Client: The target is archaeal DNA-directed RNA polymerase subunit H, with this sequence: MPDGGKIDVSLNNLVPKHEVISKSEEDKLLEAIGIRKQQLPKLKVTDPQCKLLGAKIGDVVKISRTDMGPNYYYRRVVK

The starting antibody Fv, numbered sequentially along each chain, is: VH: QVQLQQSGAELMKPGASVKISCKATGYTFTDSIMEWVKQRPGHGLEWIGEIDTETGLIHYNEKFKGKATFTADKSSNTAYMQLSSLTSEDSAVYYCAREDLSDDIFIDYWGQGTSVTVSS VL: DIKMTQSPSSMYASLGERVTITCKASQDIDDYLNWFQQKPGKSPKTLIYRASNLADGVPSRFSGSGSGQDYSLTISSLEYEDMGIYYCLQDKSTRLTFGSGTKLEIK

Here is the predicted structure of the unmutated complex.
């Protein structure tokens, strides 16, 4: 985004927080929701958020929208 | 080149335990889930369970809880299945099989199988 | 657990014939259905994943179709090398289940 694609200060709260969750948190998540890891929605390792986090294939990324309530989204990093 | 090399055939006595190994080469071991499958003559394929080789998360077929135990050794790129309290019902060929978490394919490579024979 | 009812249990077919093998799941599995081929004395080999996707190196005469609870494997023109046992497997749930298998023999 060369010009109008840059996020200004007023829009930074609209970009959800991304974080790689720990192995133990991942295990608890999958047990709690009762699905296989392979069923999680995907996030390409080439995605800018993966690069910023240093995320690797096989990681699970938690996406938080704290400004929109307690909703969390999880993605499995793939190639 | 992806390869899963299983340990050799085992002749076991009833009541004993056996540990089958599945050594992975040609890929990043921790980017996978290892599946374990039983095949008795005339009974087809039966899923035993799976282990996430990075996290250690295990799912068992309920039938095999208490019978099978999975471990994974990241340093040797080897998954293990131990079968306890062996009976004639445990005589079978056992397969390991890889699920590649970096891709959409469920199982893409199988080991060559390990024959376990439990004598009467 | 999700029960997989595979049919037929065995069949004979001629070279060049179109062959269809079916699997019915006891509940909707949302295309989490896989097909495997096992030739005599060999390990199973993945043919189809996610109901309809052809695995690498599998001949194009193999195809998968279906949705919901009802799935099929089709061989458009049977070849001698296709003899063996075919299995479906659902991976929708955390407790995977195989179909009982279909033995395919060439007359």
């Amino acid at each position: 985004m060369p010009d109008g694609g840059k996020i200004d200060v007023s829009l930074n709260n609209l970009v959800p927080k991304h974080e790689v969750i720990s192995k133990s948190e991942e295990d608890k998540l999958l047990e709690a929701i009762g699905i296989r890891k392979q069923q999680l929605p995907k996030l390409k390792v080439t995605d800018p958020q993966c690069k910023l986090l240093g995320a690797k294939i096989g990681d699970v990324v938690k996406i938080s929208r704290t400004d929109m309530g307690p909703n969390y989204y999880y993605r499995r990093v793939v190639k | 080149q992806v390869q899963l090399q299983q340990s050799g055939a085992e002749l076991m006595k009833p009541g004993a335990s056996v540990k089958i190994s599945c050594k992975a080469t040609g890929y990043t071991f921790t980017d996978s889930i290892m599946e374990w499958v039983k095949q008795r003559p005339g009974h087809g394929l039966e899923w035993i369970g799976e282990i996430d080789t990075e996290t250690g998360l295990i799912h068992y077929n309920e039938k095999f809880k208490g019978k099978a135990t999975f471990t994974a050794d990241k340093s040797s790129n080897t998954a293990y299945m131990q079968l306890s309290s062996l009976t004639s019902e445990d005589s079978a060929v056992y397969y390991c099989a890889r699920e590649d978490l970096s891709d959409d394919i469920f199982i893409d490579y199988w080991g060559q199988g390990t024959s376990v024979t439990v004598s009467s | 657990d999700i029960k997989m009812t595979q049919s037929p249990s065995s069949m004979y077919a001629s070279l060049g014939e179109r062959v269809t093998i079916t699997c019915k799941a006891s509940q909707d599995i949302d295309d989490y259905l896989n097909w495997f081929q096992q030739k005599p004395g060999k390990s199973p080999k993945t043919l189809i994943y996610r109901a309809s996707n052809l695995a690498d190196g599998v001949p194009s005469r193999f195809s998968g179709s279906g949705s919901g609870q009802d799935y099929s494997l089709t061989i458009s023109s049977l070849e001698y090398e296709d003899m063996g046992i075919y299995y479906c497997l659902q991976d929708k749930s955390t407790r995977l289940t195989f179909g009982s298998g279909t033995k395919l023999e060439i007359k």

Consultant: All structures and binding changes here are computed predictions, not laboratory measurements.

Client: The first step is I to M at position H:33 in the heavy chain and L to S at position L:96 in the light chain. What happens?

Consultant: It comes out behind in the prediction. H:I33 only grazes the target's Q38, while L:L96 rests against its R36 (target residues carry no prefix). The mutant cannot be placed reliably. Serine may leave too little surface against the arginine, but either mutation could be responsible.

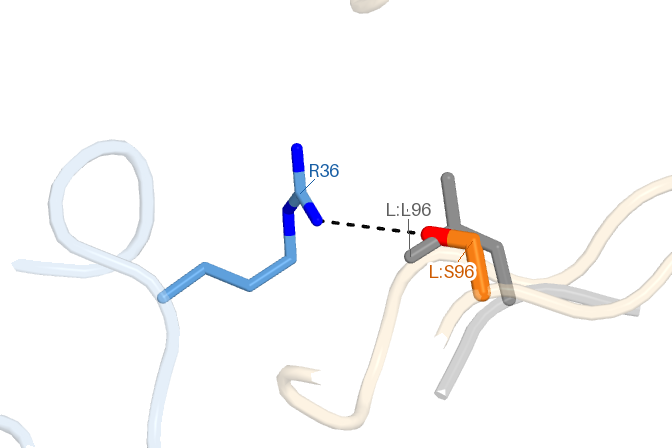
L to S at position L:96 beside R36, with the old side chain gray, the new one orange and the target blue. Dashes in these pictures mark polar contacts in a single prediction; the discussion ignores those that don't recur across predictions.

Client: What about I to M at position H:58 and S to N at position L:93?

Consultant: The prediction is about level, so the starting design stays. Neither residue at H:58 holds a contact with the target, and both at L:93 merely brush R36.

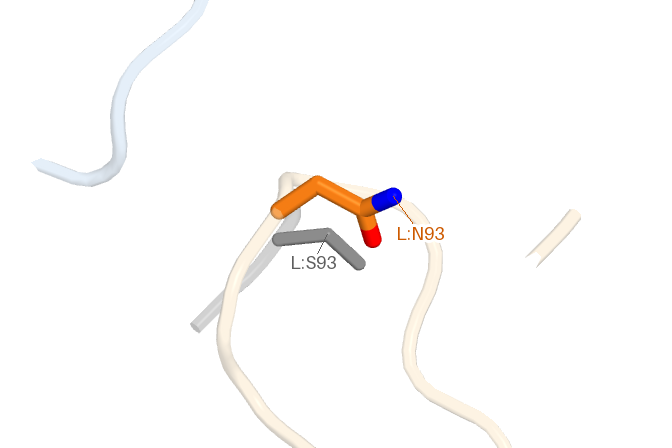
S to N at position L:93, with no target residue near enough to draw.

Client: And D to N at position H:52 with K to R at position L:92?

Consultant: This pair ties with the start and is not kept. H:D52, in CDR-H2, forms a salt bridge with K37 but sits near the like-charged E26. Neutral asparagine gives up both attraction and repulsion, which may cancel. L:R92 keeps the backbone hydrogen bond to Q39, though packing on L30, I35 and Q38 is lost elsewhere.

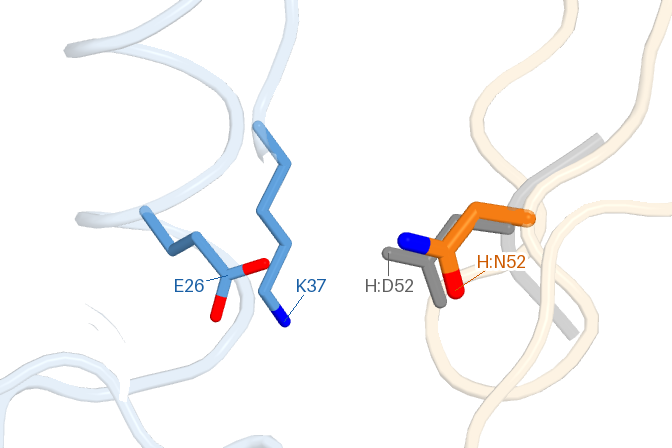
D to N at position H:52, with the target's E26 and K37.

Client: How do E to Q at position H:50 and E to Q at position H:54 fare?

Consultant: They come out behind in the prediction. H:E50 forms a salt bridge with R36, and H:E54 with K23. Glutamine keeps the shape but drops the charge, and no dependable binding arrangement emerges. At least one of these charges probably matters.

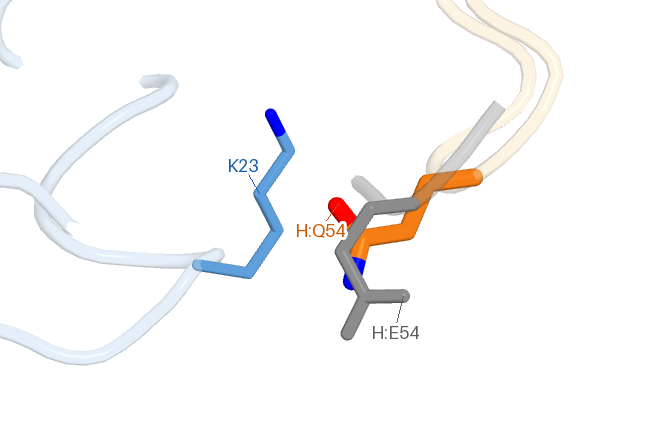
E to Q at position H:54, with the target's K23.

Client: What of D to R at position H:52 and S to T at position L:52?

Consultant: This step comes out ahead in the prediction, and both mutations enter the best design so far. H:R52 forms salt bridges with E26 and D27 on a target helix and lies against K23, at the price of a like charge near K37. K23 trades its salt bridge with H:E54 for one with H:D31, gains a backbone hydrogen bond with H:T30, and no longer sits near H:K74. L:52 has no lasting contact either way, so the arginine is the likelier cause, though the pair is not separated.

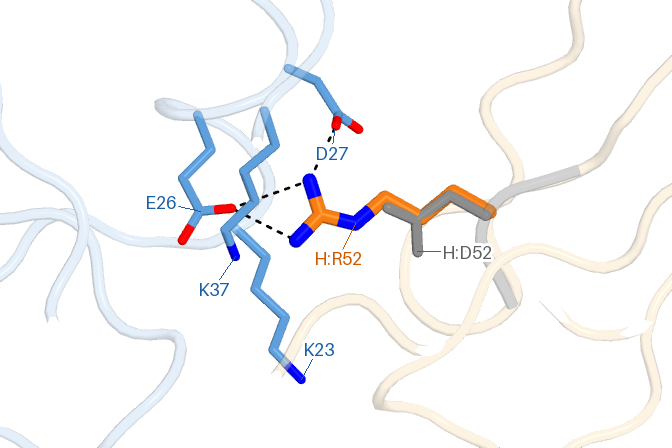
D to R at position H:52 among K23, E26, D27 and K37, with the old binder laid onto the new pose.

Client: What does S to T at position H:102 do alone?

Consultant: It also comes out ahead in the prediction and joins the best design so far. Both residues only skim I57 and G58, so the contacts do not explain the gain. Threonine's branched side chain might steady CDR-H3.

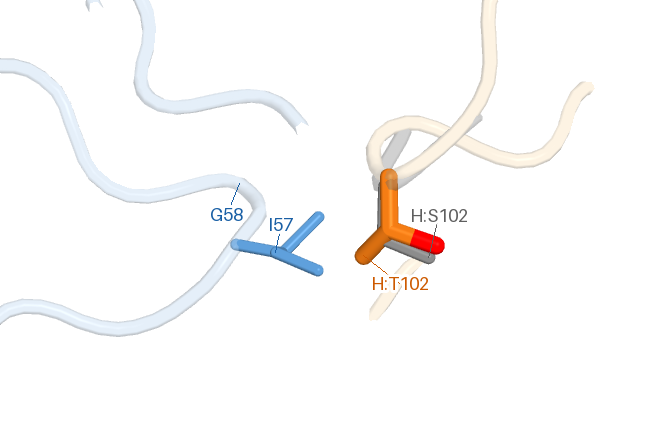
S to T at position H:102, with the target's I57 and G58.

Client: Next is E to W at position H:35 with L to W at position L:96.

Consultant: The prediction puts that far behind. H:35 loses its salt bridge with R36, and L:W96 hardly reaches the arginine that leucine lay against. H:F106 now meets R36 instead. Two bulky rings probably distort a site that offered both a negative charge and a close fit.

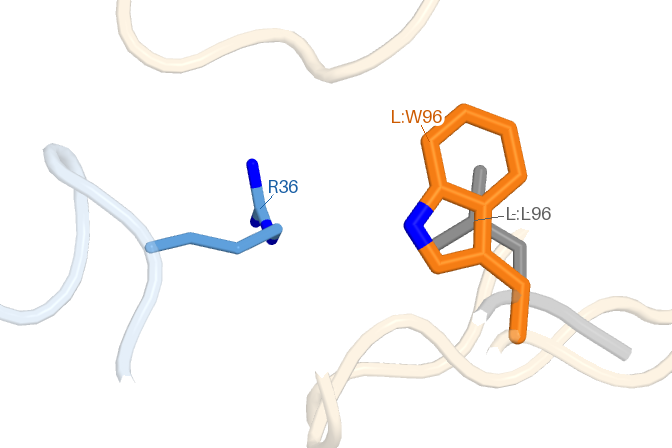
L to W at position L:96, with the target's R36.

Client: And T to V at position L:94 with L to Y at position L:96?

Consultant: They come out about even, and neither is kept. L:V94 loses faint contacts with G34 and I35. L:Y96 both lies against R36 and hydrogen bonds to it, while the arginine swaps its salt bridges with H:E35 and H:E50 for one with L:D91. An aromatic ring can evidently fit here, perhaps because R36 still finds an acidic partner.

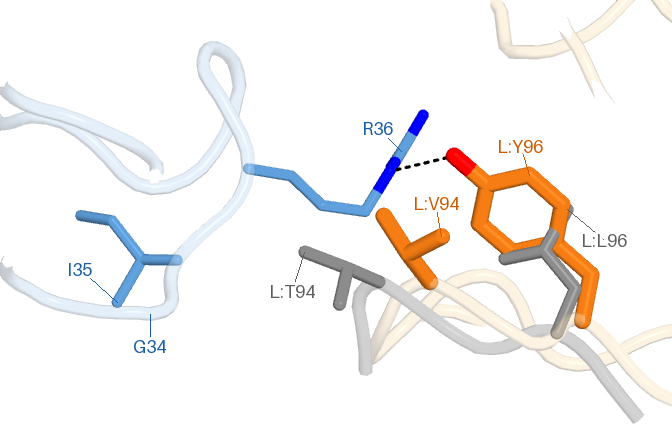
L to Y at position L:96 and T to V at position L:94, with G34, I35 and R36.

Client: How about L to P at position H:57 and F to L at position H:106?

Consultant: The prediction hardly moves, so the best design so far stands. Proline keeps leucine's contact with D27 but not E31, which H:H59 also leaves. H:R52 shifts its packing from K23 to D27, and H:106 remains at the fringe of R36. Leucine seems dispensable against this acidic surface.

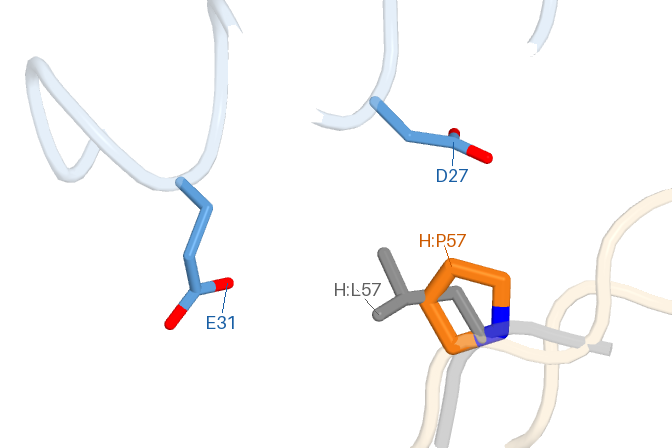
L to P at position H:57, with the target's D27 and E31.

Client: What happens with L to V at position H:57 and Y to G at position L:32?

Consultant: That comes out behind in the prediction. Valine leaves D27 and only brushes E31, while glycine removes the ring that rested on Q39. H:R52 and H:H59 lose packing too, but they did so with proline at no clear cost. I therefore suspect the missing tyrosine, though valine may contribute.

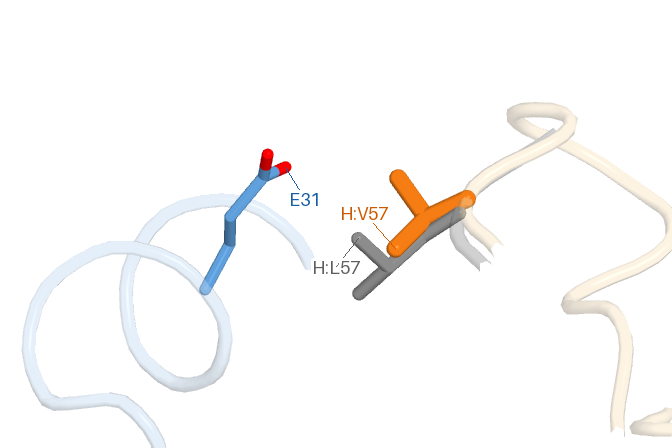
L to V at position H:57 beside E31, with the old binder laid onto the new pose.

Client: And K to D at position L:92 by itself?

Consultant: It falls behind in the prediction. Aspartate keeps the backbone hydrogen bond to Q39 and even adds another hydrogen bond to it, so the contacts do not account for the loss. Since arginine was tolerated in an earlier pair, this position may prefer a long, positive side chain.

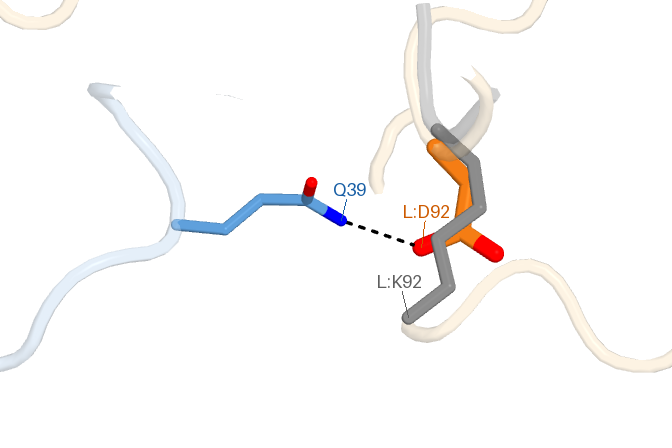
K to D at position L:92, with the target's Q39.

Client: What about Y to S at position L:32 with D to Q at position L:91?

Consultant: This pair comes out behind in the prediction. Serine hydrogen bonds to Q39 in place of tyrosine's packing, and L:91 stays in light contact with R36 and Q39. L:K92 loses its backbone bond to Q39, and L:R50 comes near the like-charged K42. Again a small residue may be a poor substitute for the ring, although the lost charge at L:91 could also matter.

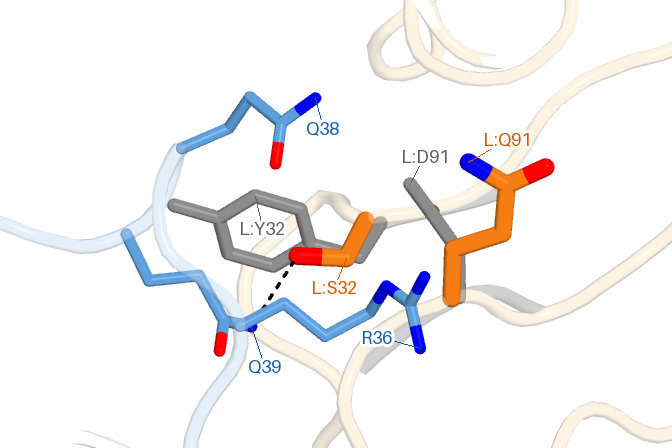
D to Q at position L:91 and Y to S at position L:32, with R36, Q38 and Q39.

Client: How does T to V at position H:102 compare?

Consultant: It draws level in the prediction, so threonine stays. Valine settles against I57, while L:L96 loses its packing on R36. With threonine and valine alike and serine behind threonine, a branched shape seems more useful here than a hydroxyl.

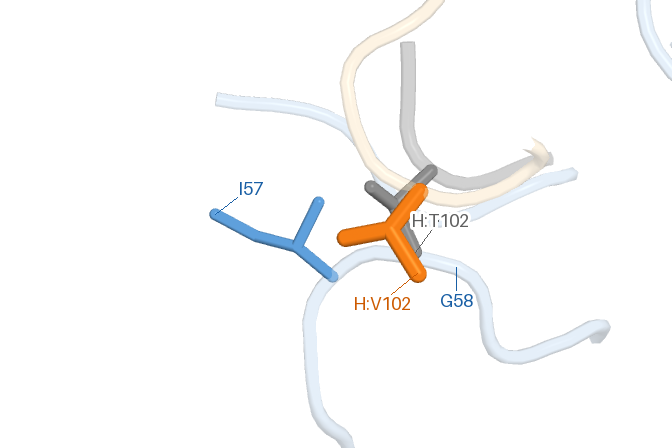
T to V at position H:102, with the target's I57 and G58.

Client: Then L to R at position H:57 with D to E at position H:100?

Consultant: The prediction puts this step ahead, and both mutations join the best design so far. H:R57 still lies along D27 and adds a salt bridge with E31, a charge pairing that leucine, proline and valine cannot offer. H:R52 also packs on D27. H:100 loses its faint contact with Q38, but CDR-H3 rearranges: H:L101 and H:D103 gain backbone hydrogen bonds with K37 and R76, while H:D104 gives up salt bridges with K42 and R76. Either mutation could be driving the gain.

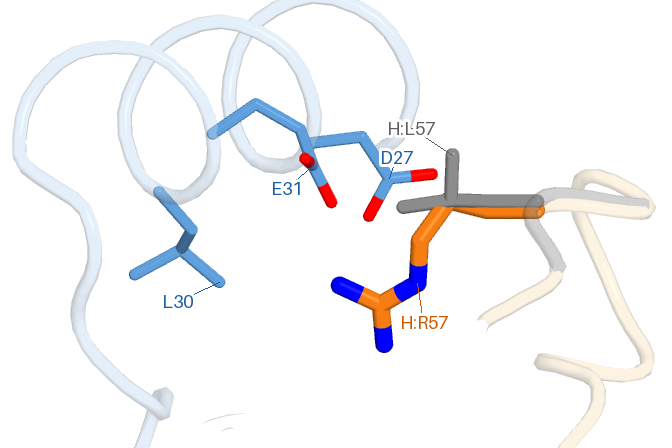
L to R at position H:57, with the target's D27, L30 and E31.

Client: What does R to W at position H:52 do?

Consultant: It comes out behind in the prediction. Tryptophan only grazes D27, losing the salt bridges with E26 and D27 and the packing on K23. Relief from the like charge near K37 apparently cannot compensate. This lone mutation supports the value of arginine here.

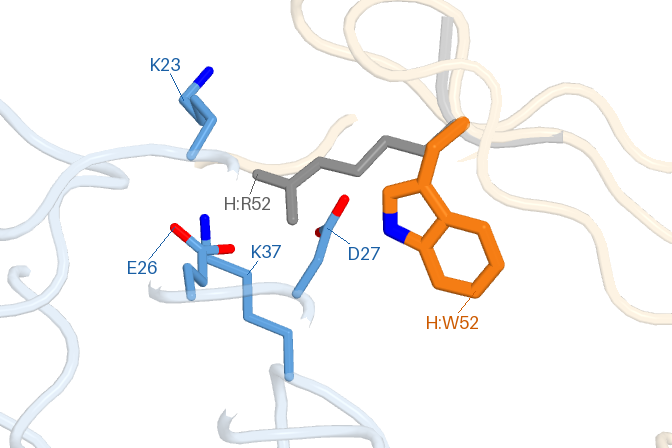
R to W at position H:52, with K23, E26, D27 and K37.

Client: And E to D at position H:35 with I to V at position H:105?

Consultant: These end up behind in the prediction. Each side chain is one carbon smaller. H:D35 no longer bridges to R36, and H:V105 keeps Q38 but loses K37. H:R52 also loses packing on D27. Reach probably matters at one or both positions.

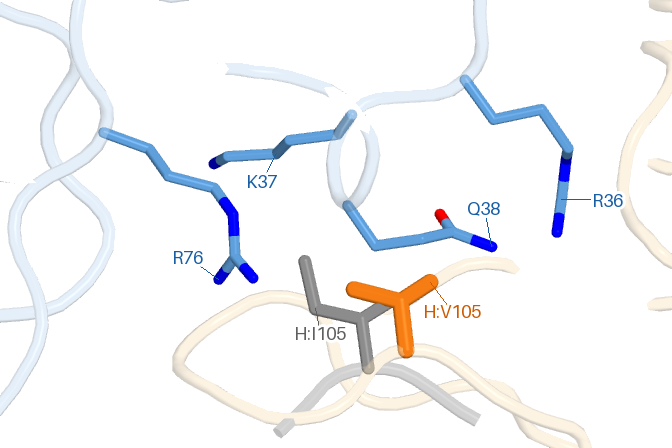
I to V at position H:105, with R36, K37, Q38 and R76.

Client: What about D to Q at position H:103 and L to G at position L:96?

Consultant: They come out far behind in the prediction. H:103 loses its backbone hydrogen bond with R76, and glycine leaves almost nothing against R36. H:L101 loses its bond with K37, and H:I105 comes away from K37 and Q38. New contacts from H:T102 to I57 and G58, and from H:D104 to K42, seem a poor exchange. Either mutation may unsettle CDR-H3.

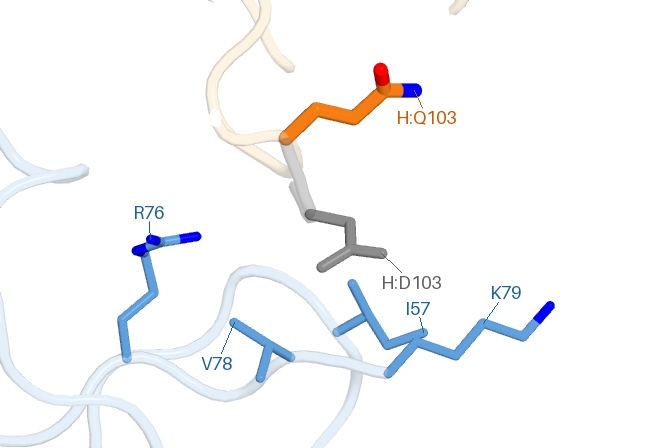
D to Q at position H:103, with I57, R76, V78 and K79.

Client: Which design is best overall?

Consultant: The one with D to R at position H:52, L to R at position H:57, D to E at position H:100, S to T at position H:102 and S to T at position L:52. It comes out far ahead of the start in the prediction, with a confidently modelled interface: VH: QVQLQQSGAELMKPGASVKISCKATGYTFTDSIMEWVKQRPGHGLEWIGEIRTETGRIHYNEKFKGKATFTADKSSNTAYMQLSSLTSEDSAVYYCAREELTDDIFIDYWGQGTSVTVSS VL: DIKMTQSPSSMYASLGERVTITCKASQDIDDYLNWFQQKPGKSPKTLIYRATNLADGVPSRFSGSGSGQDYSLTISSLEYEDMGIYYCLQDKSTRLTFGSGTKLEIK

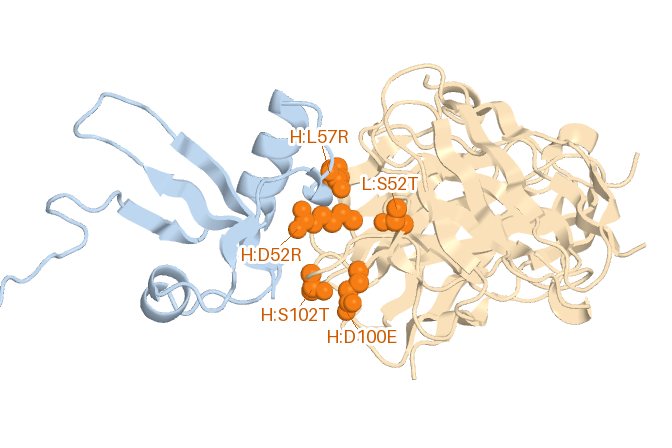
The whole final complex, with the target pale blue, the binder pale orange and side chains that differ from the start as orange spheres.

Client: So what does this target want from a binder?

Consultant: The predictions favor long, positive side chains at H:52 and H:57, facing the helix that carries E26, D27 and E31. For the target's R36, they favor glutamates at H:35 and H:50, alongside H:E99, with leucine or possibly tyrosine at L:96. Along K37, Q38 and Q39, they favor keeping H:I105, the ring of L:Y32 and a long, basic residue at L:92. A small, branched residue suits H:102, and the best model has backbone bonds from H:L101 and H:D103 to K37 and R76.

They argue most directly against tryptophan at H:52 and aspartate at L:92. With less certainty, because the mutations come in pairs, they disfavor shortening or neutralizing the acids around R36, crowding that site with tryptophans, or shrinking L:32 or L:96 to serine or glycine.